Designing a Minibinder Against a Heme NO-Binding Domain

Our target is a heme NO-binding domain-containing protein from Pseudomonadota, and the chain shown may be just one domain of it.

Target sequence: MLGIVFTSFVEMVEQHFSPQEAEALLSEAGFSHGGAYTAVGYYPFEDLHTLLSLLSAKTGIAESELLYSFGKFLFVVLARSHESMLWEKGNLFELLACIDNEIHQEVRQLYVNADLPSFTVLERTERHMLLLYQSKRRLEILAKGLIEGAAIFYDTPVTVKLRPLDTPASGTLLEVRLF

Its site is mostly helical, with hydrophobic residues such as F75, L78, I99 and L142, the acidic pair E102 and E106, and a loop from Y111 to P117. Facing it is a two-helix binder of 63 residues.

Starting binder: QIPIEEVTEKVEEEVEETEEEVKEAVRESGGIDSPEAQRLIRKLKFFKRIHFFLRMLSAVDAN

Here is the predicted structure of the unmutated complex.
Amino acid sequence: MLGIVFTSFVEMVEQHFSPQEAEALLSEAGFSHGGAYTAVGYYPFEDLHTLLSLLSAKTGIAESELLYSFGKFLFVVLARSHESMLWEKGNLFELLACIDNEIHQEVRQLYVNADLPSFTVLERTERHMLLLYQSKRRLEILAKGLIEGAAIFYDTPVTVKLRPLDTPASGTLLEVRLF
Amino acid sequence: QIPIEEVTEKVEEEVEETEEEVKEAVRESGGIDSPEAQRLIRKLKFFKRIHFFLRMLSAVDAN
């Protein structure tokens, strides 16, 4: 998992709670690296789960709610250096449509054996998009938060509903619907 | 297979290298409107777009 996920999580705790709370959280986690995350580093997914569990215990907020809120925060962080590209896309559905076909094709032209997560646009209308998300780590709540963070950026109110499919290999549907 | 984190790092290096090339071309080739600066700006936009999406995908990927 990229270090920017962790530096962003720490930043969220600093802003939404306090710098003191973020310091306490990292101290209690007891990571061998001492919580010295860098945006370009790589860190275990288990570090994120540990931070979520500890923050949930300290605040009484459910882990899923924290992960959802973090998804919205993370979009803002990722957007900071890419605002002109986001404005050139012009709307939320154009941004989301890039995930399935355009990005996979472009990345695989550069790096033939790139291991990319599966997001598939199953349906698209002017007011509705259906995405299939497939991952073994069950980060669909983070994905929901990221999409809603993007919706805030484009001033486009949406609902995002998650519907897990019957088999583990089938994944989760993300239903994005304009108000 | 190449992990998405490694692909993302390689693309980030391309962004950084291309940013320096744009600065160099602007200084040496008669400004931002020069053909070389414009070519490099298009290359930079391409890699920045890919970099953004790779970082989003990596955040939700478990592999």

Every structure here, and every verdict on binding, is computed rather than measured. All mutations are in the binder, and each variant is built on and compared with the reference, the best design so far.

Suppose we introduce K10W/F53E/A62Q. What happens to binding? It is predicted to weaken. In the binder's second helix, F53 lies among the target's L95, C98, I99 and I103. Glutamate keeps only I99 of these and approaches the like-charged E102, a plausible penalty. Binder W10 still touches target Y111, while Q62 loses a backbone hydrogen bond to target R137. The starting design remains the reference.

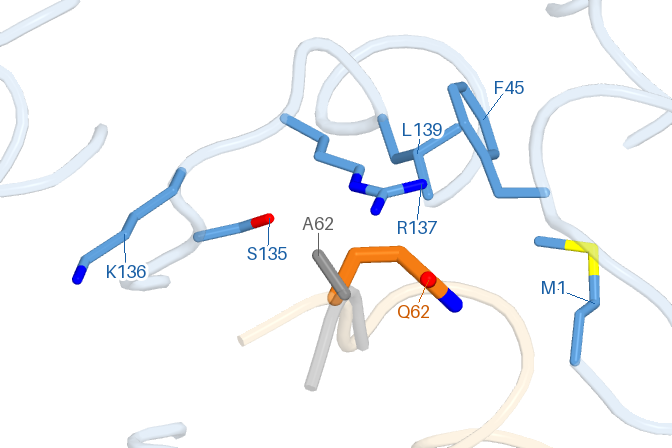
A62Q near target S135, K136 and R137, with the old side chain gray, the new one orange and the target's residues blue. Throughout, dashed lines are the polar contacts of just the one model drawn; the text counts only contacts that most of the models share.

Does I2M/D61N/A62P help or hurt? Neither, by prediction, so the reference stands. Binder M2 keeps its backbone hydrogen bonds to target N113 and D115 and reaches Y111. At the other end, N61 stays against target P117, and P62 keeps the backbone bond to R137. Main-chain bonding may explain why these terminal loops accept new side chains.

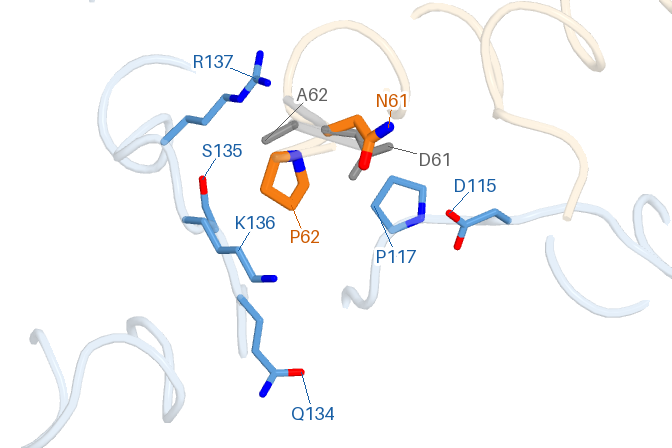
A62P and D61N beside target D115, P117, S135 and R137.

Would M56V/S58F/A59Y disrupt binding? Yes, severely, according to the model, which finds no reliable placement for the binder. In the reference, binder M56 rests on target F75, S58 on L2, and A59 grazes V5, L74 and L142. Two aromatic rings may overcrowd spaces that held small residues, and valine lacks methionine's reach.

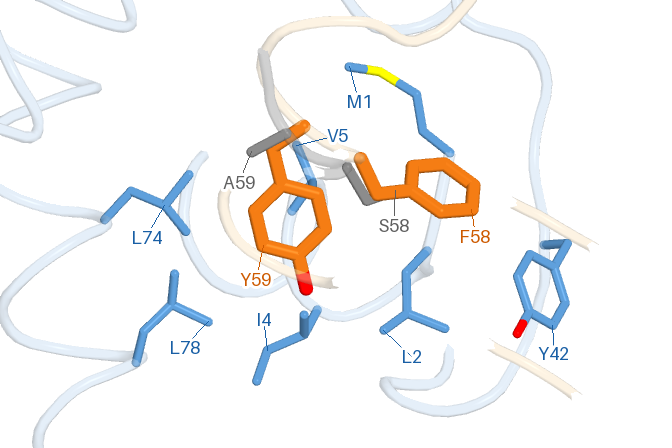
A59Y and S58F with target L2, V5, L74 and L78.

Does K10R/I50L/M56K strengthen binding? No, predicted binding is far weaker, again without a trustworthy pose. The mutations at binder K10, beside target Y111, and I50, skimming V107, are conservative. M56K seems the likelier culprit, since it puts a charge where methionine meets the target's F75 ring.

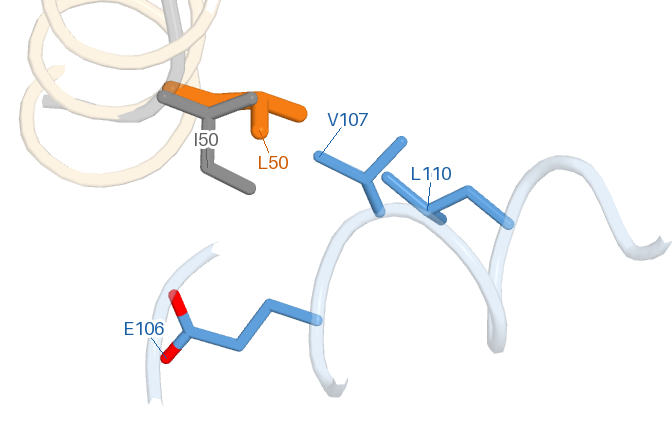
I50L near target E106, V107 and L110, with the variant laid onto the earlier design's pose.

Is E12A/F47A/F52I likely to gain or lose affinity? It is expected to lose a great deal, and its position on the target becomes uncertain. Binder E12 and F47 make only glancing contact, but F52 nestles among target F75, L78, H82, M85 and L86. A smaller, branched isoleucine probably cannot fill that pocket.

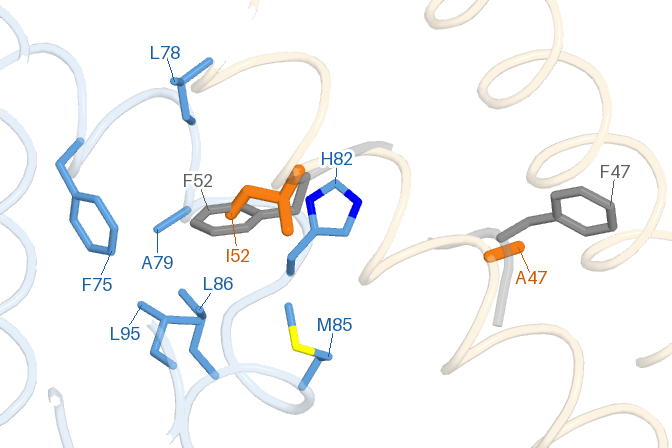
F52I and F47A with target F75, L78, H82, M85 and L86.

Does I2V/I4N/R55Q favour binding or disfavour it? The prediction disfavours it. V2 preserves the backbone bonds, but polar N4 gives up isoleucine's packing on target L116 and P117. Binder R55 spans the target's L2, I4 and L78, whereas the shorter glutamine keeps only L78. Lost nonpolar contact is a reasonable explanation.

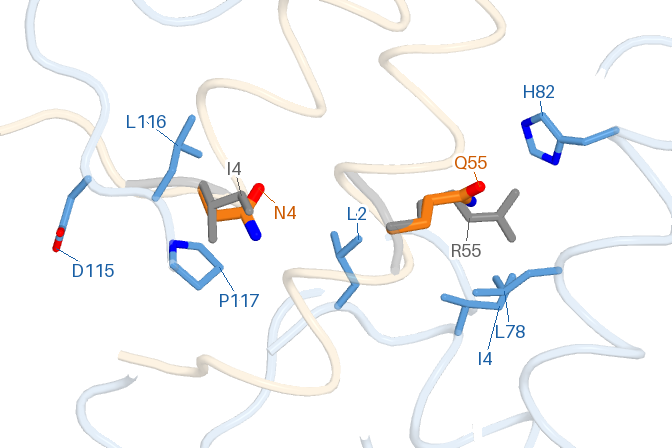
R55Q and I4N with target L2, I4, L78, L116 and P117.

What if we make R49Q/L54F/D61N? Modelled binding changes little, and the reference stays. Binder Q49 trades arginine's salt bridges with target E102 and E106 for hydrogen bonds to K89 and E102, and avoids a like charge beside K89. F54 extends leucine's contact with target V107 to I103 and L116, while N61 stays on P117. Gains and losses may cancel.

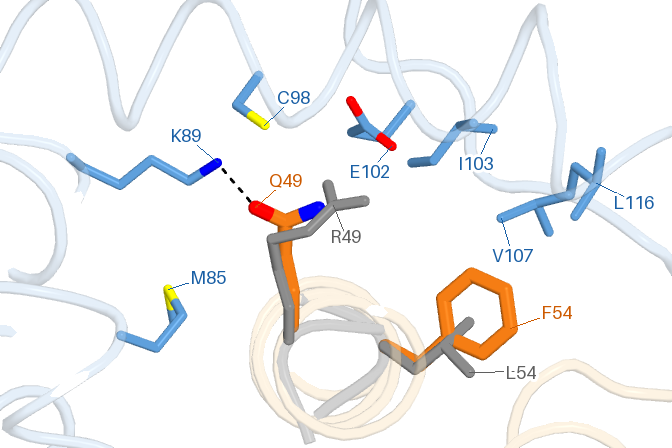
R49Q and L54F with target K89, E102, I103, V107 and L116.

Will Q1A/E5M/F52L help or hurt? It hurts, the model says. Binder L52 holds on to target L78, H82 and L86 but misses F75 and M85, which again suggests that the pocket suits a phenyl ring. Meanwhile, A1 draws away from target D115, and M5 loses glutamate's hydrogen bond to the backbone of target M1.

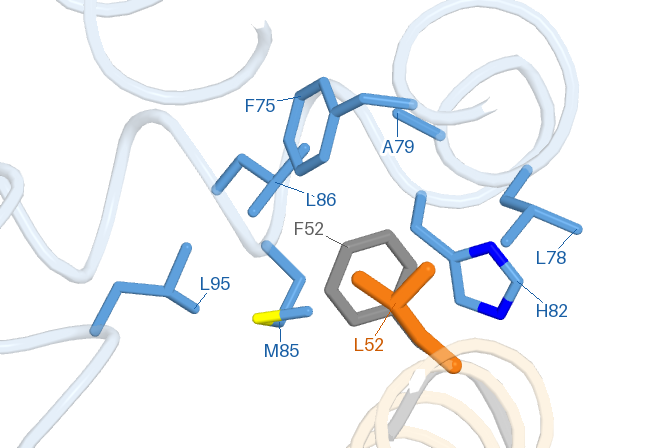
F52L among target F75, L78, H82, M85 and L86.

Would E5D/E9Y/L54K disrupt the interaction? Yes, it is predicted to be far weaker, with no dependable binding arrangement. In the reference's first helix, E5 and E9 both hydrogen-bond to target Y42, while L54 in the second lies against V107. Lysine may be poorly accommodated on that nonpolar surface, though the changes near Y42 could also contribute.

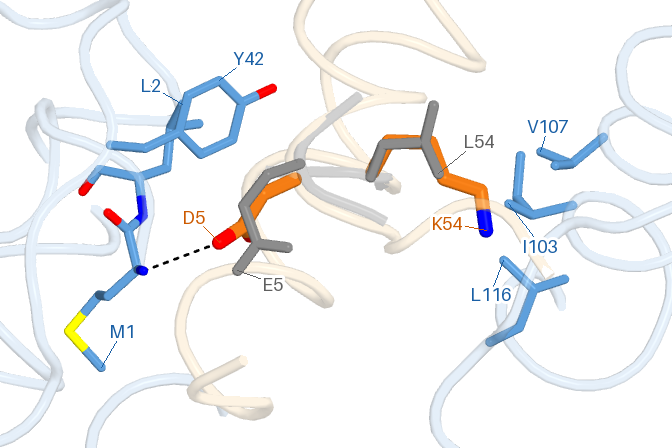
E5D and L54K with target M1, Y42, I103 and V107.

Does F47Y/F52Y/V60A strengthen binding? No, computed binding drops sharply, and no convincing pose emerges. Binder F47 only brushes target L110, but tyrosine at 52 would bring a hydroxyl into a largely hydrophobic pocket. V60 sits among target F119, Y133, L142 and A143, where alanine could leave a cavity. Either might be costly.

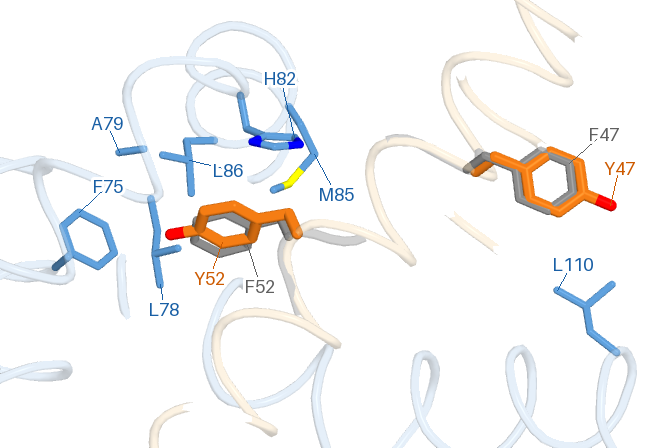
F52Y and F47Y with target F75, L78, M85, L86 and L110.

Should T8V/L54I/D61N gain or lose affinity? It is predicted to gain, and it becomes the new reference. Binder V8 offers target L2 a methyl in place of threonine's hydroxyl, plausibly a better match. I54 and N61 touch the target only lightly, but binder F52 now reaches target A79, F53 reaches M85, and L57 reaches I99. The second helix may sit better, although the contacts do not reveal which mutation is responsible.

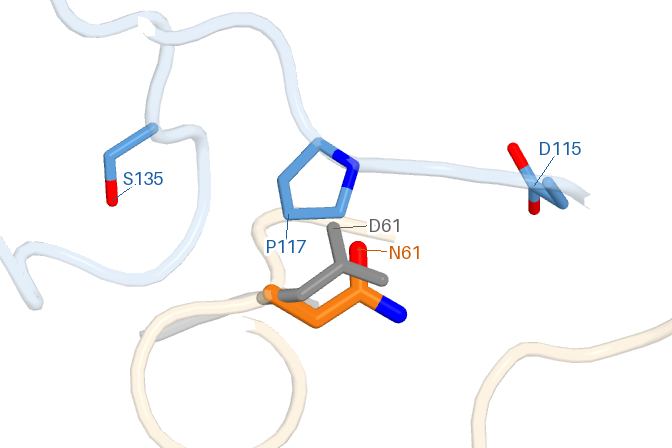
D61N near target D115, P117 and S135.

Is binding favoured or disfavoured by E5R/K48Y/A62G? Neither, in the model, and we keep the reference. Binder R5 retains its backbone bond to target Y42, and Y48 its backbone bond to H82. Lysine's bond to the backbone of target S81 and alanine's contact with S135 disappear, apparently at little net cost.

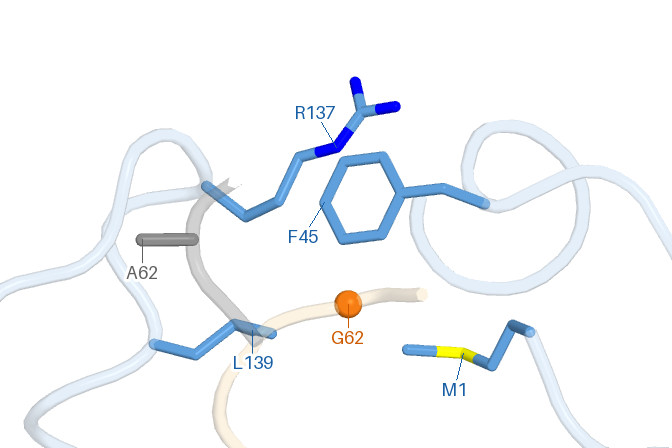
A62G near target M1, F45, R137 and L139, with the old binder laid onto the new pose.

Suppose we try R49I/F53Q/V60M. What happens? Predicted binding falls steeply. Binder I49 cannot form the salt bridges to target E102 and E106, and polar Q53 keeps only I103 from phenylalanine's hydrophobic cluster. M60 reaches target I99, F119 and L146 but leaves L142. Its new contacts may reflect crowding, or simply fail to repay the other losses.

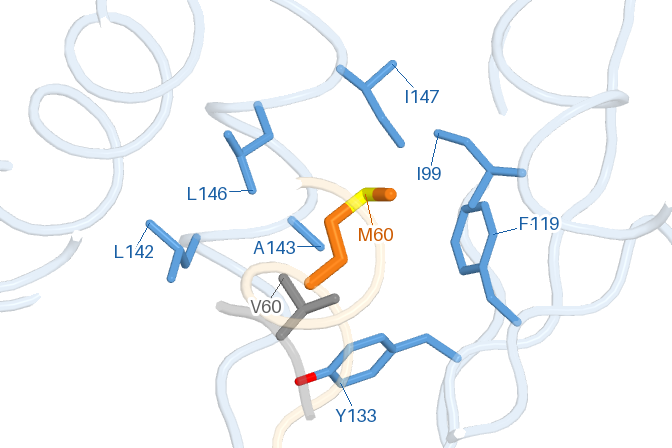
V60M among target I99, F119, Y133, L142, A143 and L146.

Does F46M/R49Y/V60P help or hurt? It hurts badly, by the calculation. Binder M46 loosens phenylalanine's hold on target E106 and L110, and Y49 forfeits the salt bridges. P60 remains well surrounded, touching target Y133, L142 and L146, but proline lacks a backbone NH and may distort the end of the helix.

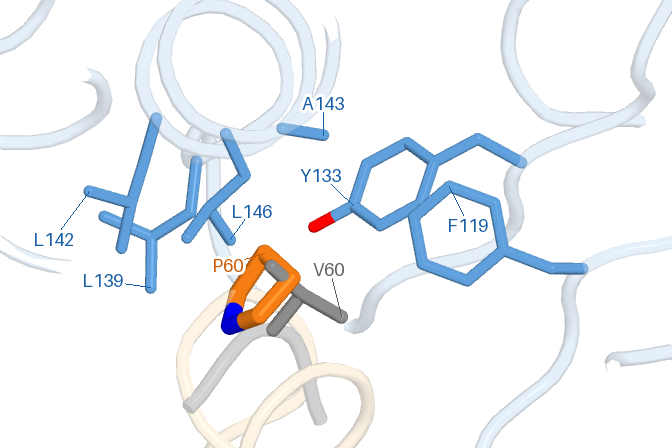
V60P among target Y133, L139, L142, A143 and L146.

Would F47I/I50A/I54A disrupt binding? Yes, the model predicts weaker binding. Binder I47 still meets target L110, but A50 only skims V107 and L110, and A54 has no lasting contact. Binder F53 also loses target M85, and L57 loses I99. Although both original isoleucines touch the target lightly, their bulk may help seat the helix.

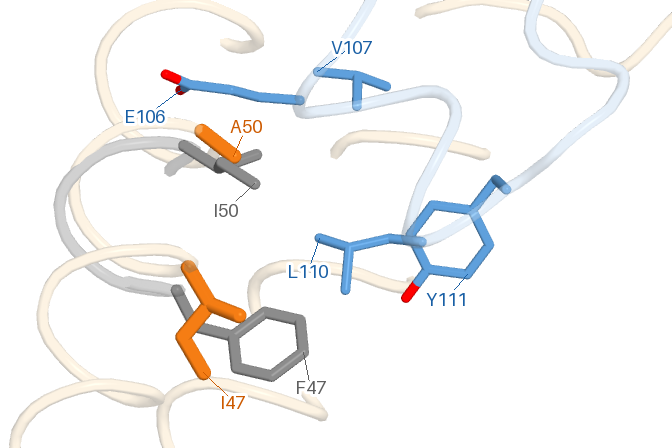
I50A and F47I beside target E106, V107, L110 and Y111.

Does Q1L/R55K/L57A strengthen binding? No, it is expected to weaken it. Binder L1 adds contact with target N113, and K55 keeps L2 and L78. However, A57 no longer reaches target I99, and binder H51 loses a hydrogen bond to H82. Shortening the leucine plausibly leaves a hydrophobic gap.

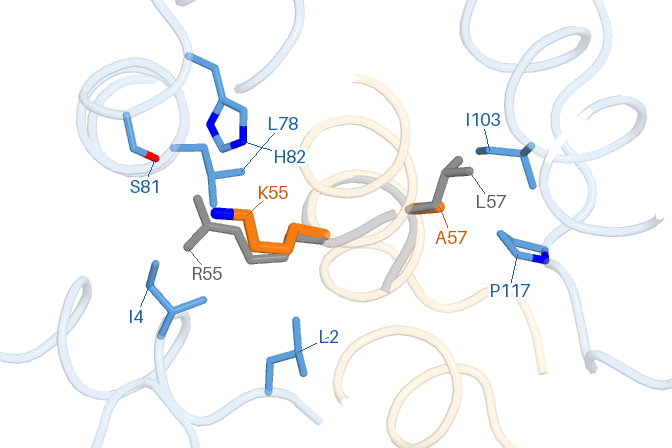
R55K and L57A with target L2, L78, H82 and P117.

Is Q1S/I2M/R49K likely to gain or lose affinity? A gain is predicted, and this variant becomes the reference. Binder K49 preserves both salt bridges and adds packing on target I103. M2 reaches target Y111, while S1 has little contact. Elsewhere, binder K45 pairs with target E88, and I50 settles against E106 and V107. Better packing with the charge retained may explain the gain, though no mutation is tested alone.

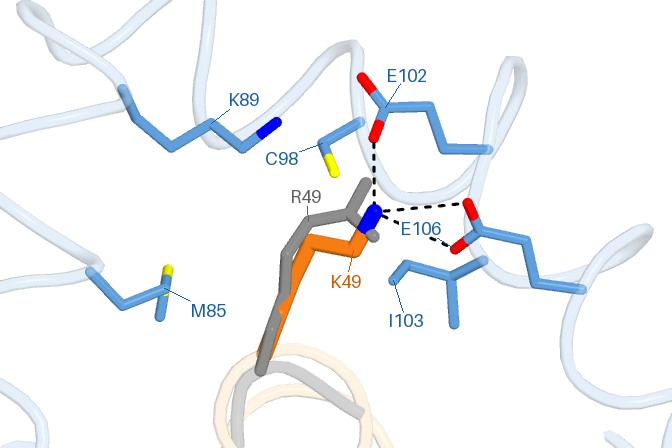
R49K with target M85, K89, E102, I103 and E106.

Does K10A/V11A/R55Q favour binding or disfavour it? It is computed to disfavour it, so the reference holds. Binder A10 still touches target Y111, but A11 largely lets go. Q55 keeps target L2 and L78, while binder K48 loses its hydrogen bond to S81 and F52 loses A79. These small losses may add up, but none clearly explains the result.

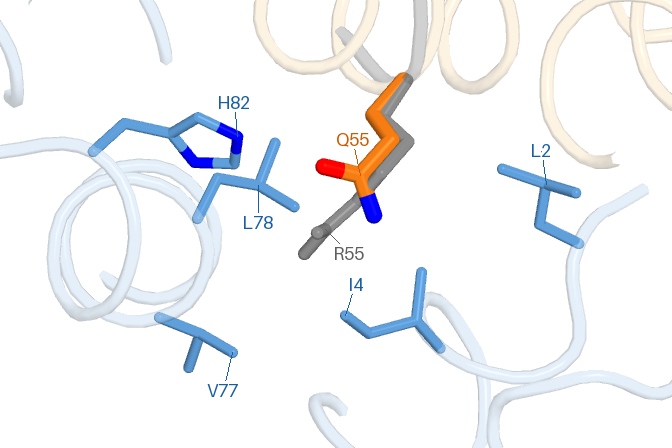
R55Q near target L2, I4, L78 and H82.

The best design overall carries T8V/L54I/D61N and Q1S/I2M/R49K. It has a confidently modelled interface and is predicted to bind far better than the starting design.

Final binder: SMPIEEVVEKVEEEVEETEEEVKEAVRESGGIDSPEAQRLIRKLKFFKKIHFFIRMLSAVNAN

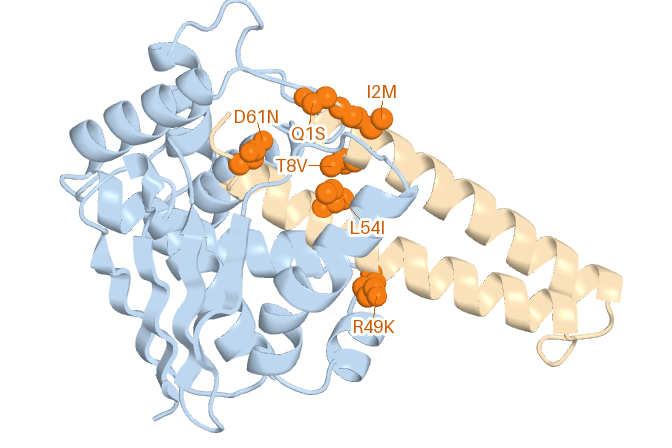
The whole final complex, with the target pale blue, the binder pale orange and the side chains that differ from the start as orange spheres.

So what does this target want? The predictions favour a hydrophobic face on the binder's second helix: phenylalanine at 52 for the target's F75, L78 and M85 pocket, phenylalanine at 53 against L95, I99 and I103, methionine at 56, leucine at 57, and a compact valine at 60 beside Y133 and L142. Every variant altering one of these ranks lower, though always with other mutations present.

Around that core, the predictions favour lysine at binder position 49 facing target E102 and E106, arginine at 55 across L2 and L78, and sizeable nonpolar residues at 50 and 54. Binder M2, I4 and V11 cover the target's Y111 to P117 loop, and V8 meets L2. Positions 61 and 62 appear forgiving. The changes to avoid, on these predictions, are charged or polar groups in the core, trimming its side chains, aromatic bulk at 58 and 59, and proline at 60.